# Side-chain replacements in a minibinder for a Ganoderma GH18 protein

The target was a GH18 domain-containing protein from Ganoderma.

Target sequence: MFSSTRMITAVFAALALASTGFAAPAPADGDVSSISARAVAPTSRFVIYSDNWVTGALPAASALKGYNVVALSFLTLNGAVDQAGNWATLSAADKTAKKTEYHNAGIKIIASAFGATDTPTTSGANAVNAANTMAQWVKTNGLDGIDVDYEDLGAMNRGDGAAEKWVSDFTTTLRKTLPQGQYILSHAPLAPWLAPNHQFAAGAYVKINQNVGSLIDWVRDD

Starting binder sequence: MIVPEIRGITAEEVKRAIRQAYPEAEDVDFTVRQLPNGLLYVTVVQTDDGRPIRRTLILRLPP

Backbone model:
Amino acid sequence: MFSSTRMITAVFAALALASTGFAAPAPADGDVSSISARAVAPTSRFVIYSDNWVTGALPAASALKGYNVVALSFLTLNGAVDQAGNWATLSAADKTAKKTEYHNAGIKIIASAFGATDTPTTSGANAVNAANTMAQWVKTNGLDGIDVDYEDLGAMNRGDGAAEKWVSDFTTTLRKTLPQGQYILSHAPLAPWLAPNHQFAAGAYVKINQNVGSLIDWVRDD
Amino acid sequence: MIVPEIRGITAEEVKRAIRQAYPEAEDVDFTVRQLPNGLLYVTVVQTDDGRPIRRTLILRLPP
Repeated sequence: MFSSTRMITAVFAALALASTGFAAPAPADGDVSSISARAVAPTSRFVIYSDNWVTGALPAASALKGYNVVALSFLTLNGAVDQAGNWATLSAADKTAKKTEYHNAGIKIIASAFGATDTPTTSGANAVNAANTMAQWVKTNGLDGIDVDYEDLGAMNRGDGAAEKWVSDFTTTLRKTLPQGQYILSHAPLAPWLAPNHQFAAGAYVKINQNVGSLIDWVRDD
Repeated sequence: MIVPEIRGITAEEVKRAIRQAYPEAEDVDFTVRQLPNGLLYVTVVQTDDGRPIRRTLILRLPP
């Protein structure tokens, strides 16, 4: 188990750069695909991310009253670690019991992919293979979906389109195994990547939203 | 800096802390990340006249 000062530092650094996630979880016709300033719908987006619970176990649903999503950090290119790793070690019966407990409380439980230490594009990972592996992991482990916490800063800053294509291909491929309406798919981009001002030569999340925004249930900055 | 304390990690406790820090924040979406040493990092996104405004809080969850 790794609880580290580096997680705190990474969170603070990401927050110095981040702003906004406006997509509603179930926009019917354009909120994901449009640059709308509309607030996220009031019923749905109380998310808690955890890579390290103090006790190492997921809390009882009563301790999380009012949240509707728990995201287990992280499912990485090299396998599940931290709380996603802990989940993977549970028996099938224990996974089912916890999922039922959370669902009875109105809480969906999803995996959060990548995080600050994974560099999917820079490391040369194949987006389709990664998506197929991670989507199958979600189904095998009985989770309600996946959050894409892509943080390959170097790839996005290069501005050659590789990061945008990687994330777009990854997202498209996820949906082949994780149908919309049945599985949650969210993204947690850094706020500067959402800006329409073309600071990123290949468009960053403006481009990604053009390519695959209709497949994403919501976008929330990290 | 003074780190506000809350009694639990429930959404109601976090919403109360958000309203104390940002009194005009009603029905806002938020995300919580647990940090070591009983700290919570809360991100709130608000829209002000069509523009996103991001707010953050650090809260303490005492033993």

All structures were modelled, and the effects on binding are computed estimates that have not been tested by experiment.

1. The mutant had asparagine in place of Pro36, a first-strand residue of the binder with no lasting target contact. The replacement was predicted to be neutral, and the starting design remained the parent. Asn36 only grazed target Asp51 and Asn52. As the binder moved, its Arg33 exchanged target Asp149 for Asp51 as a salt-bridge partner, and its Gln34 gained a main-chain hydrogen bond to Asp51, so gains and losses may have balanced.

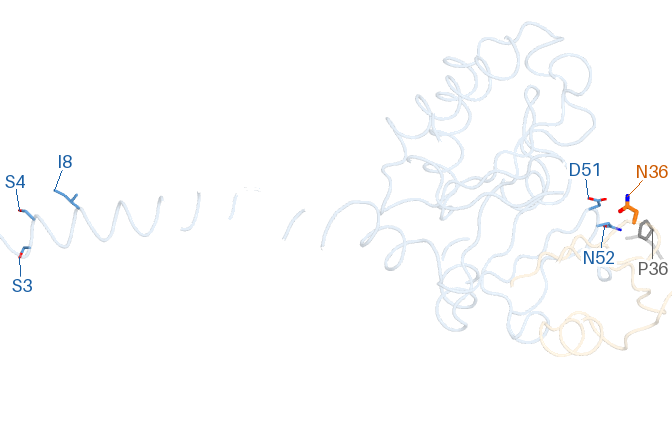
Asparagine in place of Pro36 near target Asp51 and Asn52, with the old side chain gray, the new one orange and target residues blue. In every panel, a dashed line is a polar contact in that particular model; some don't hold up in repeat predictions, and the text doesn't count them.

2. Alanine was put in place of Tyr41, which lay in the binder's second strand against target Val11 and Phe12. The modelled interface neither improved nor deteriorated appreciably, and the parent was kept. The binder settled differently, and Ala41 found no regular partner. Since a whole aromatic ring could be removed at no evident cost, this hydrophobic contact was probably peripheral.

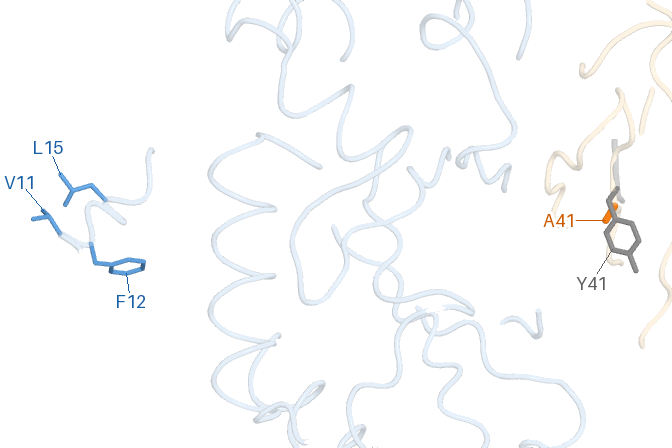
Alanine in place of Tyr41, with target Val11, Phe12 and Leu15.

3. The binder received serine in place of Thr10, tyrosine in place of Val28 and glutamate in place of Gln34. Thr10, in a loop, had brushed target Ser62, Ala63, Lys65 and Tyr67, and Val28, also in a loop, had brushed Phe46. Gln34, in the first strand, had paired its backbone with target Tyr49 and rested against Trp53. The modelled interface improved greatly, and this mutant became the parent.

   Ser10 and Tyr28 made only faint contacts, but Glu34 hydrogen-bonded to target Ser50 and Thr55 and to the backbone of Asp51, Asn52, Val54 and Thr55. In the altered pose, binder Leu40 and Leu61 reached target Val54, and binder Val45 reached Arg220. A carboxylate is well suited to a loop offering amide and hydroxyl donors, which makes Glu34 a plausible contributor, although its effect was not isolated.

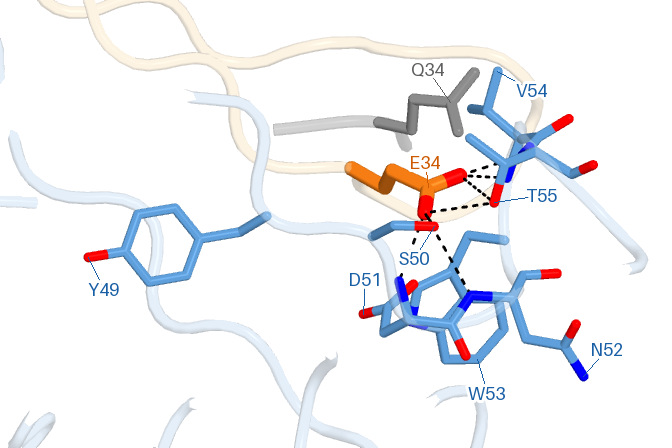
Glutamate in place of Gln34, beside the target segment from Tyr49 to Thr55.

4. Isoleucine was introduced in place of the binder's loop residue Tyr28, which lightly contacted target Phe46. The change was predicted to be deleterious and was not retained. Ile28 touched Phe46 just as lightly. Elsewhere, binder Asp29 met target Ser44, while binder Val45 and Leu61 parted from target Arg220 and Val54. The local contacts did not explain the preference for tyrosine, which may have helped indirectly to position the binder.

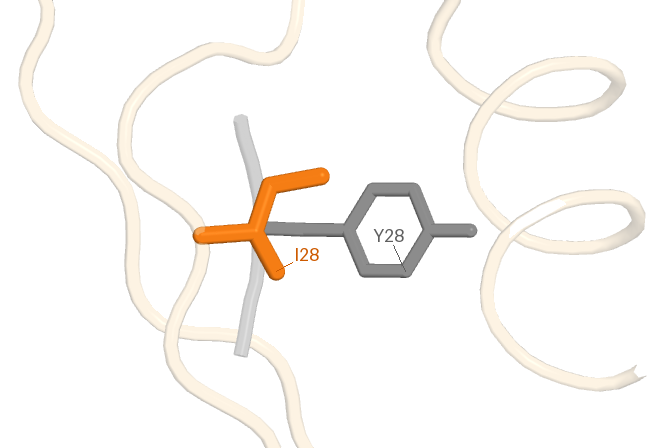
Isoleucine in place of Tyr28, with no target residue near enough to be drawn.

5. This mutant carried lysine in place of Ile6, a binder loop residue without a persistent target partner. A large destabilization of the complex was predicted, and the parent stood. No reliable binding arrangement emerged. Lost contacts at this position could not be the explanation, but the isoleucine may have supported the binder's own structure in a way that a charged side chain could not.

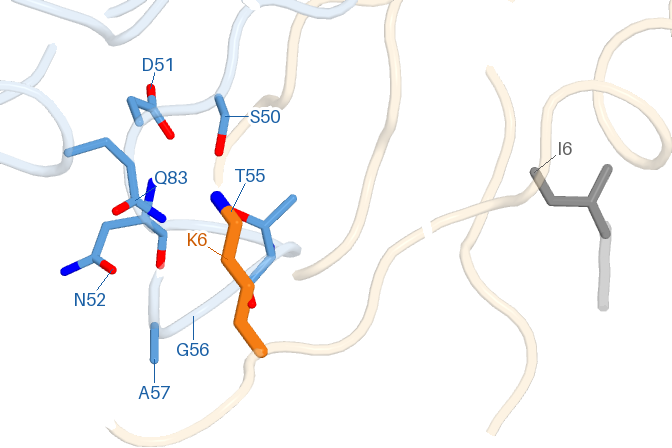
Lysine in place of Ile6, overlaid on the parent's pose near target Asn52, Thr55 and Gly56.

6. The replacements were isoleucine in place of Leu35, lysine in place of Pro36 and methionine in place of Arg54. In the binder's first strand, Leu35 had leaned on target Val11 and Pro36 on Trp53, while Arg54, in the third, had formed a salt bridge with Asp221. The modelled interface deteriorated sharply, and none was kept.

   Ile35 lost regular contact, Lys36 only skimmed target Asp51, and Met54 lay against Ala191. The binder was displaced, its Val32, Arg33 and Glu34 losing their packing with target Ile48, Tyr49 and Ser50, respectively. Both the missing charge pair and the loosened strand could have contributed.

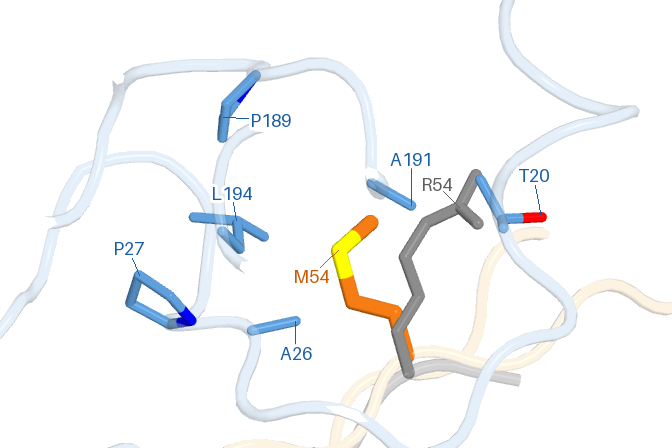
Methionine in place of Arg54 near target Pro189, Ala191 and Leu194, with the parent overlaid on the new pose.

7. Arginine was tested in place of Ile9, a binder loop residue that nestled against target Leu64 and made a backbone hydrogen bond to Tyr67. It was predicted to be strongly deleterious and was dropped. The mutant could not be placed on the target with any certainty. A long, charged side chain was probably ill suited to the nonpolar surface of Leu64, where burial would cost it favorable contact with water.

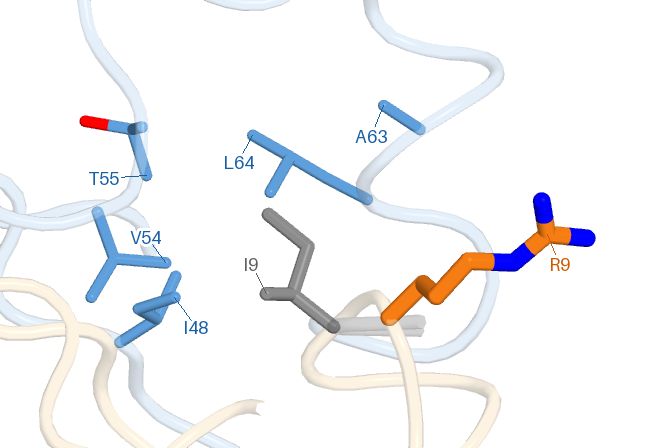
Arginine in place of Ile9, overlaid on the parent's pose among target Ile48, Val54, Thr55, Ala63 and Leu64.

8. The mutant combined serine in place of Thr31, serine in place of Arg33 and lysine in place of Arg54. Thr31 and Arg33, on the same face of the binder's first strand, had both contacted target Tyr49. Arg33 had also formed salt bridges with target Asp149 and Asp222, and third-strand Arg54 with Asp221. The set was predicted to destabilize the complex severely, so the parent was unchanged. Modelling gave no dependable pose. The short serines presumably covered Tyr49 poorly and offered the aspartates no countercharge, but the cost of the milder lysine replacement could not be separated from theirs.

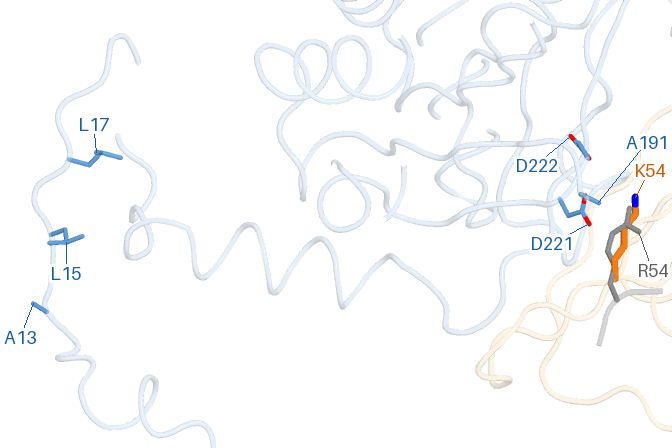
Lysine in place of Arg54, with target Ala191, Asp221 and Asp222.

9. Tyrosine was placed at the position of Phe30. This first-strand binder residue paired through its backbone with target Arg45 and Val47 and set its ring against Phe46 and Tyr67. The modelled interface deteriorated markedly, and phenylalanine was retained. The position of the mutant on the target was left uncertain. The sole difference was a hydroxyl group, which suggested that this aromatic site lacked either the room or a hydrogen-bond partner for it.

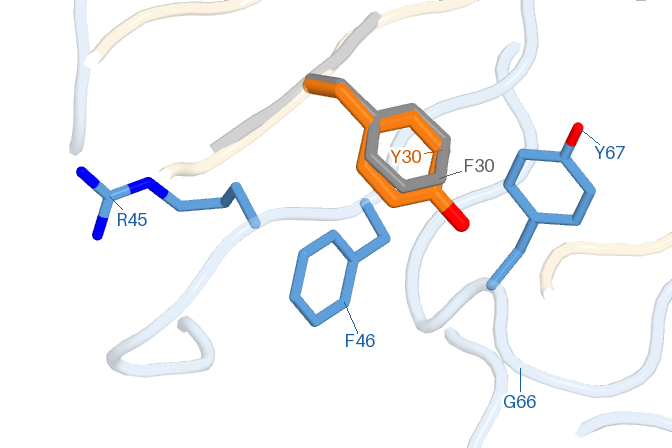
Tyrosine in place of Phe30, overlaid on the parent's pose beside target Arg45, Phe46, Gly66 and Tyr67.

10. The binder was given valine in place of Thr43, a second-strand residue in marginal contact with target Asp221. The replacement was predicted to be beneficial, and the mutant became the parent. Val43 just reached target Asp221 and Asp222, and binder Ile9 gained contact with target Thr55. Valine has no particular attraction to carboxylates, so the local contacts explained little. Exchanging a hydroxyl for a methyl group may instead have firmed up the binder's sheet while preserving the branched shape that strands favor.

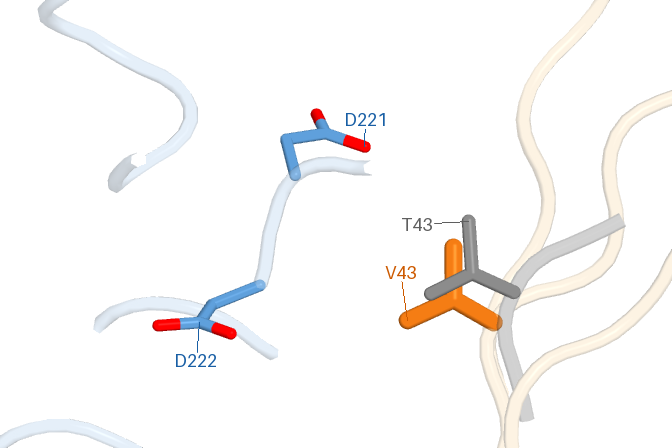
Valine in place of Thr43, next to target Asp221 and Asp222.

11. Lysine in place of Ile6 was examined in the parent containing Val43, where this loop isoleucine still had no regular target contact. The prediction was strongly deleterious, and the replacement was discarded. Once more, no trustworthy model of the complex resulted. Whatever Val43 had contributed, it did not offset the apparent disturbance of this loop.

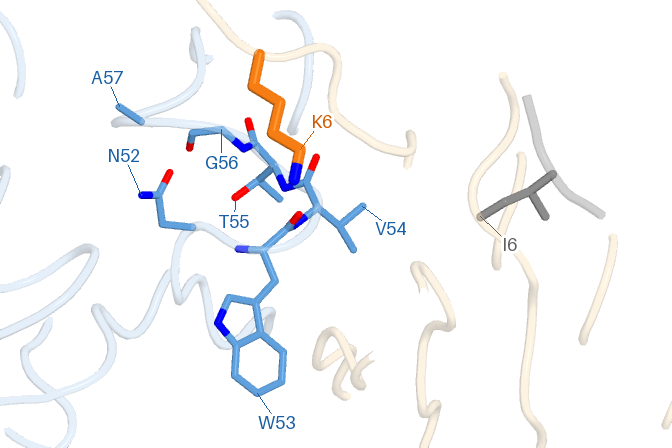
Lysine in place of Ile6, overlaid on the parent's pose beside the target segment from Asn52 to Ala57.

12. This mutant had valine in place of Phe30, lysine in place of Glu34 and serine in place of Arg54. In the binder's first strand, Phe30 had contacted target Phe46 and Tyr67, and Glu34 had hydrogen-bonded to the loop from Asp51 to Thr55, despite the nearby negative charge of Asp51. Third-strand Arg54 had engaged target Asp221 and the backbone of Asp222. The modelled interface deteriorated greatly, and the parent was kept.

    Val30 preserved the strand pairing and the Phe46 contact but no longer reached Tyr67. Lys34 merely lay against target Trp53, and Ser54 scarcely met Ala16 and Asp221. The repositioned binder gained contacts with target Phe46 and a salt bridge to Asp51 through its Arg33, apparently too little to compensate. Lysine cannot accept hydrogen bonds as glutamate does, though any of the replacements could have been costly.

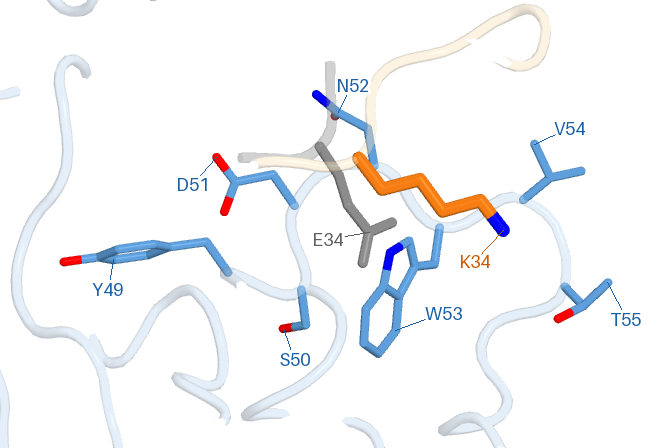
Lysine in place of Glu34, beside target residues Tyr49 to Thr55.

13. The binder carried valine in place of Tyr28, threonine in place of Val43 and serine in place of Thr56. Loop residue Tyr28 had grazed target Phe46, second-strand Val43 had grazed Asp221 and Asp222, and third-strand Thr56 had lacked a consistent partner. Together they were predicted to destabilize the complex greatly, and they were not adopted. Val28, Thr43 and Ser56 made glancing contacts with target Phe46, Asp221 and Leu15, respectively, and binder Ile9 left target Thr55 as the pose changed. Such small differences did not explain the large loss, although it agreed with the earlier preferences for Tyr28 and Val43.

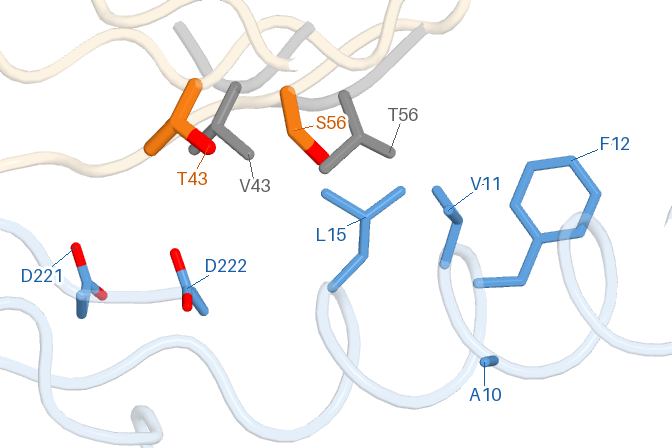
Threonine in place of Val43 and serine in place of Thr56, with target Leu15, Asp221 and Asp222.

14. The first strand received leucine in place of Asp29, methionine in place of Phe30 and phenylalanine in place of Glu34. Asp29 had formed salt bridges with target Arg45 and Arg220, Phe30 had lain against Phe46 and Tyr67, and Glu34 had bonded to the loop ending at Thr55. This combination was predicted to be highly deleterious, and the parent remained. No convincing pose was found. The nonpolar side chains could not reproduce the carboxylates' interactions, and methionine lacked a flat ring, so several anchors were probably weakened at once.

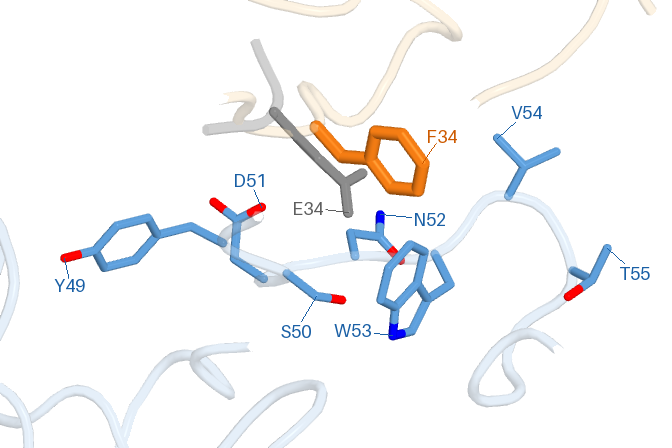
Phenylalanine in place of Glu34, with target residues Tyr49 to Thr55.

15. The mutant had glutamate in place of Asp29, the first-strand binder residue that formed salt bridges with target Arg45 and Arg220 and hydrogen-bonded to the Arg45 backbone. The change was predicted to stabilize the complex, and it was carried into the parent. With some movement of the binder, Glu29 kept those bonds and also contacted target Ser44. The extra methylene group may have let the same charge reach the arginines with less strain, and glutamate is generally more compatible with a strand than aspartate is.

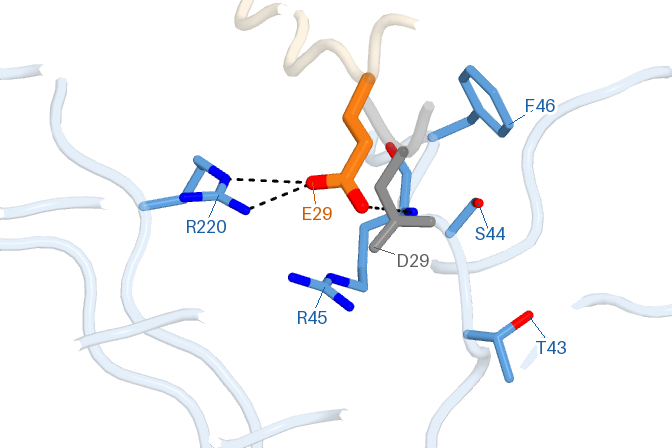
Glutamate in place of Asp29, with target Ser44, Arg45 and Arg220.

16. The replacements were tyrosine in place of Val32, leucine in place of Pro52 and glutamate in place of Thr56. Val32, in the binder's first strand, had paired with the backbone of target Val47 and Tyr49 and fitted against Ile48 and Tyr67. Neither Pro52, in a loop, nor third-strand Thr56 had a lasting target contact. The modelled interface deteriorated severely, and the parent was retained. The binding arrangement could not be established. A bulky ring at position 32 might have forced the paired strands apart, although effects of the other replacements on the fold could not be excluded.

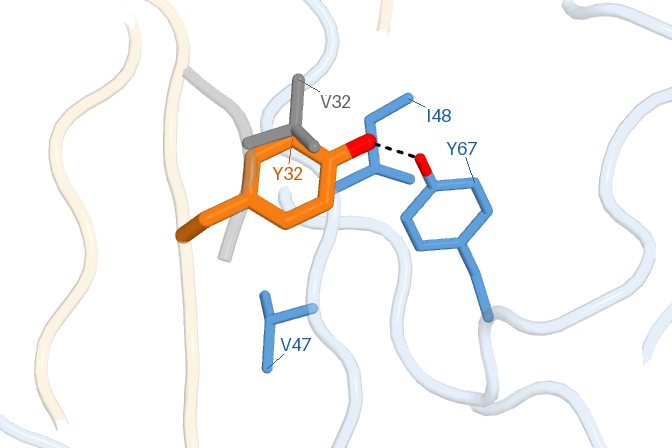
Tyrosine in place of Val32, with target Val47, Ile48 and Tyr67.

17. Arginine was introduced in place of Pro52, the binder loop residue that made no regular contact with the target. The predicted effect was essentially neutral, and proline was kept. In an adjusted pose, Arg52 formed a salt bridge with target Asp221, and binder Leu35 met target Met7. However, Arg52 also approached the positive charge of target Arg220, and that repulsion may have cancelled the attraction.

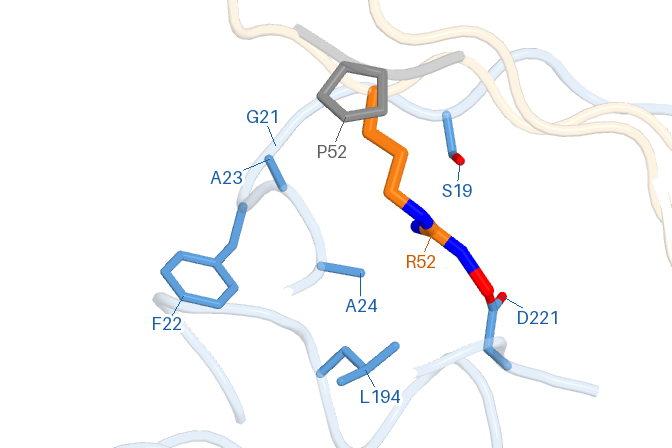
Arginine in place of Pro52 near target Phe22, Leu194 and Asp221, with the parent overlaid on the new pose.

18. Lysine in place of Ile6 was tested in the parent containing Glu29, where the loop isoleucine again lacked a steady partner. It was predicted to destabilize the complex greatly and was not retained. This time a rearranged complex was obtained, with Lys6 against target Trp53, binder Arg33 hydrogen-bonded to Tyr49 and binder Pro52 against Phe22. Binder Ile9 lost target Thr55, and binder Ser10 and Ala11 lost their main-chain bonds to Ala63 and Lys65. These losses supported the inference that Ile6 helped to hold the following segment in its binding conformation.

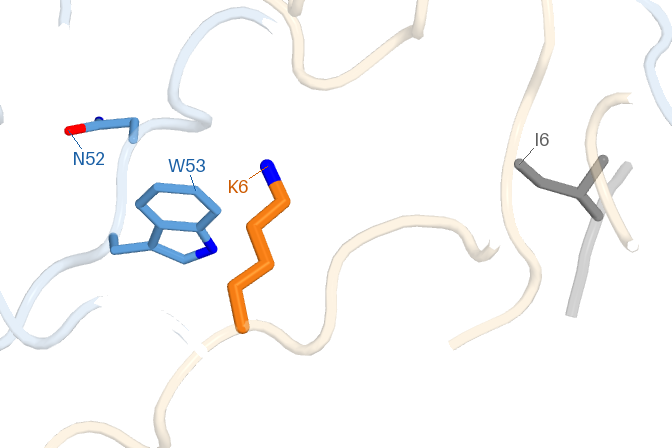
Lysine in place of Ile6 near target Asn52 and Trp53, with the parent overlaid on the new pose.

The best design overall was mutant 15, which differed from the start by Ser10, Tyr28, Glu29, Glu34 and Val43. Its interface was modelled with confidence and was predicted to be greatly improved over the starting one.

Final binder sequence: MIVPEIRGISAEEVKRAIRQAYPEAEDYEFTVRELPNGLLYVVVVQTDDGRPIRRTLILRLPP

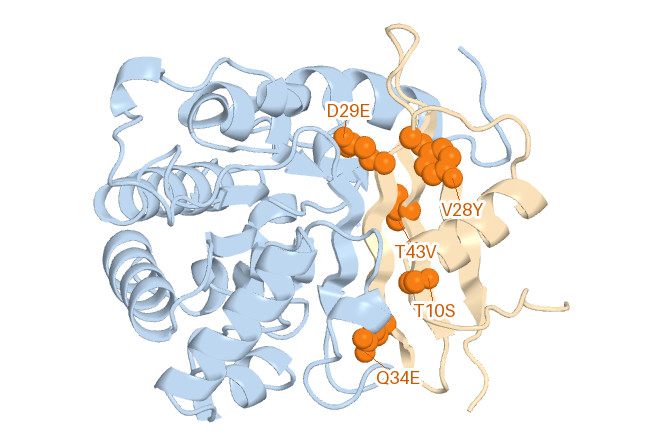
The final complex, with the target pale blue, the binder pale orange and the side chains that differ from the start as orange spheres.

The predictions favored a binder that paired a strand with the target's Arg45 to Tyr49 segment through the backbone of positions 30 and 32. The preferred side chains there were phenylalanine at 30, against target Phe46 and Tyr67, and a compact valine at 32, against Ile48 and Tyr67. Beside this strand, binder Ile9 supplied a nonpolar contact with target Leu64, and the backbone of Ser10 and Ala11 bonded to Ala63 and Lys65.

Around this core, the models favored glutamate at binder position 29 for target Arg45 and Arg220, and glutamate at 34 for the hydrogen-bond donors of the loop ending at Thr55. Arginines at 33 and 54 complemented the acidic group of target Asp149, Asp221 and Asp222. Support for positions 32, 33, 34 and 54 came from contacts and combined replacements, and was therefore less direct.

The predictions argued against a positive charge at binder position 6 or 9, a ring hydroxyl at 30 and, less certainly, added bulk at 32. They also favored keeping Ile6, Tyr28 and Val43, although these hardly contacted the target. By contrast, losing the ring at 41 or adding a salt bridge at 52 beside a like charge made little predicted difference.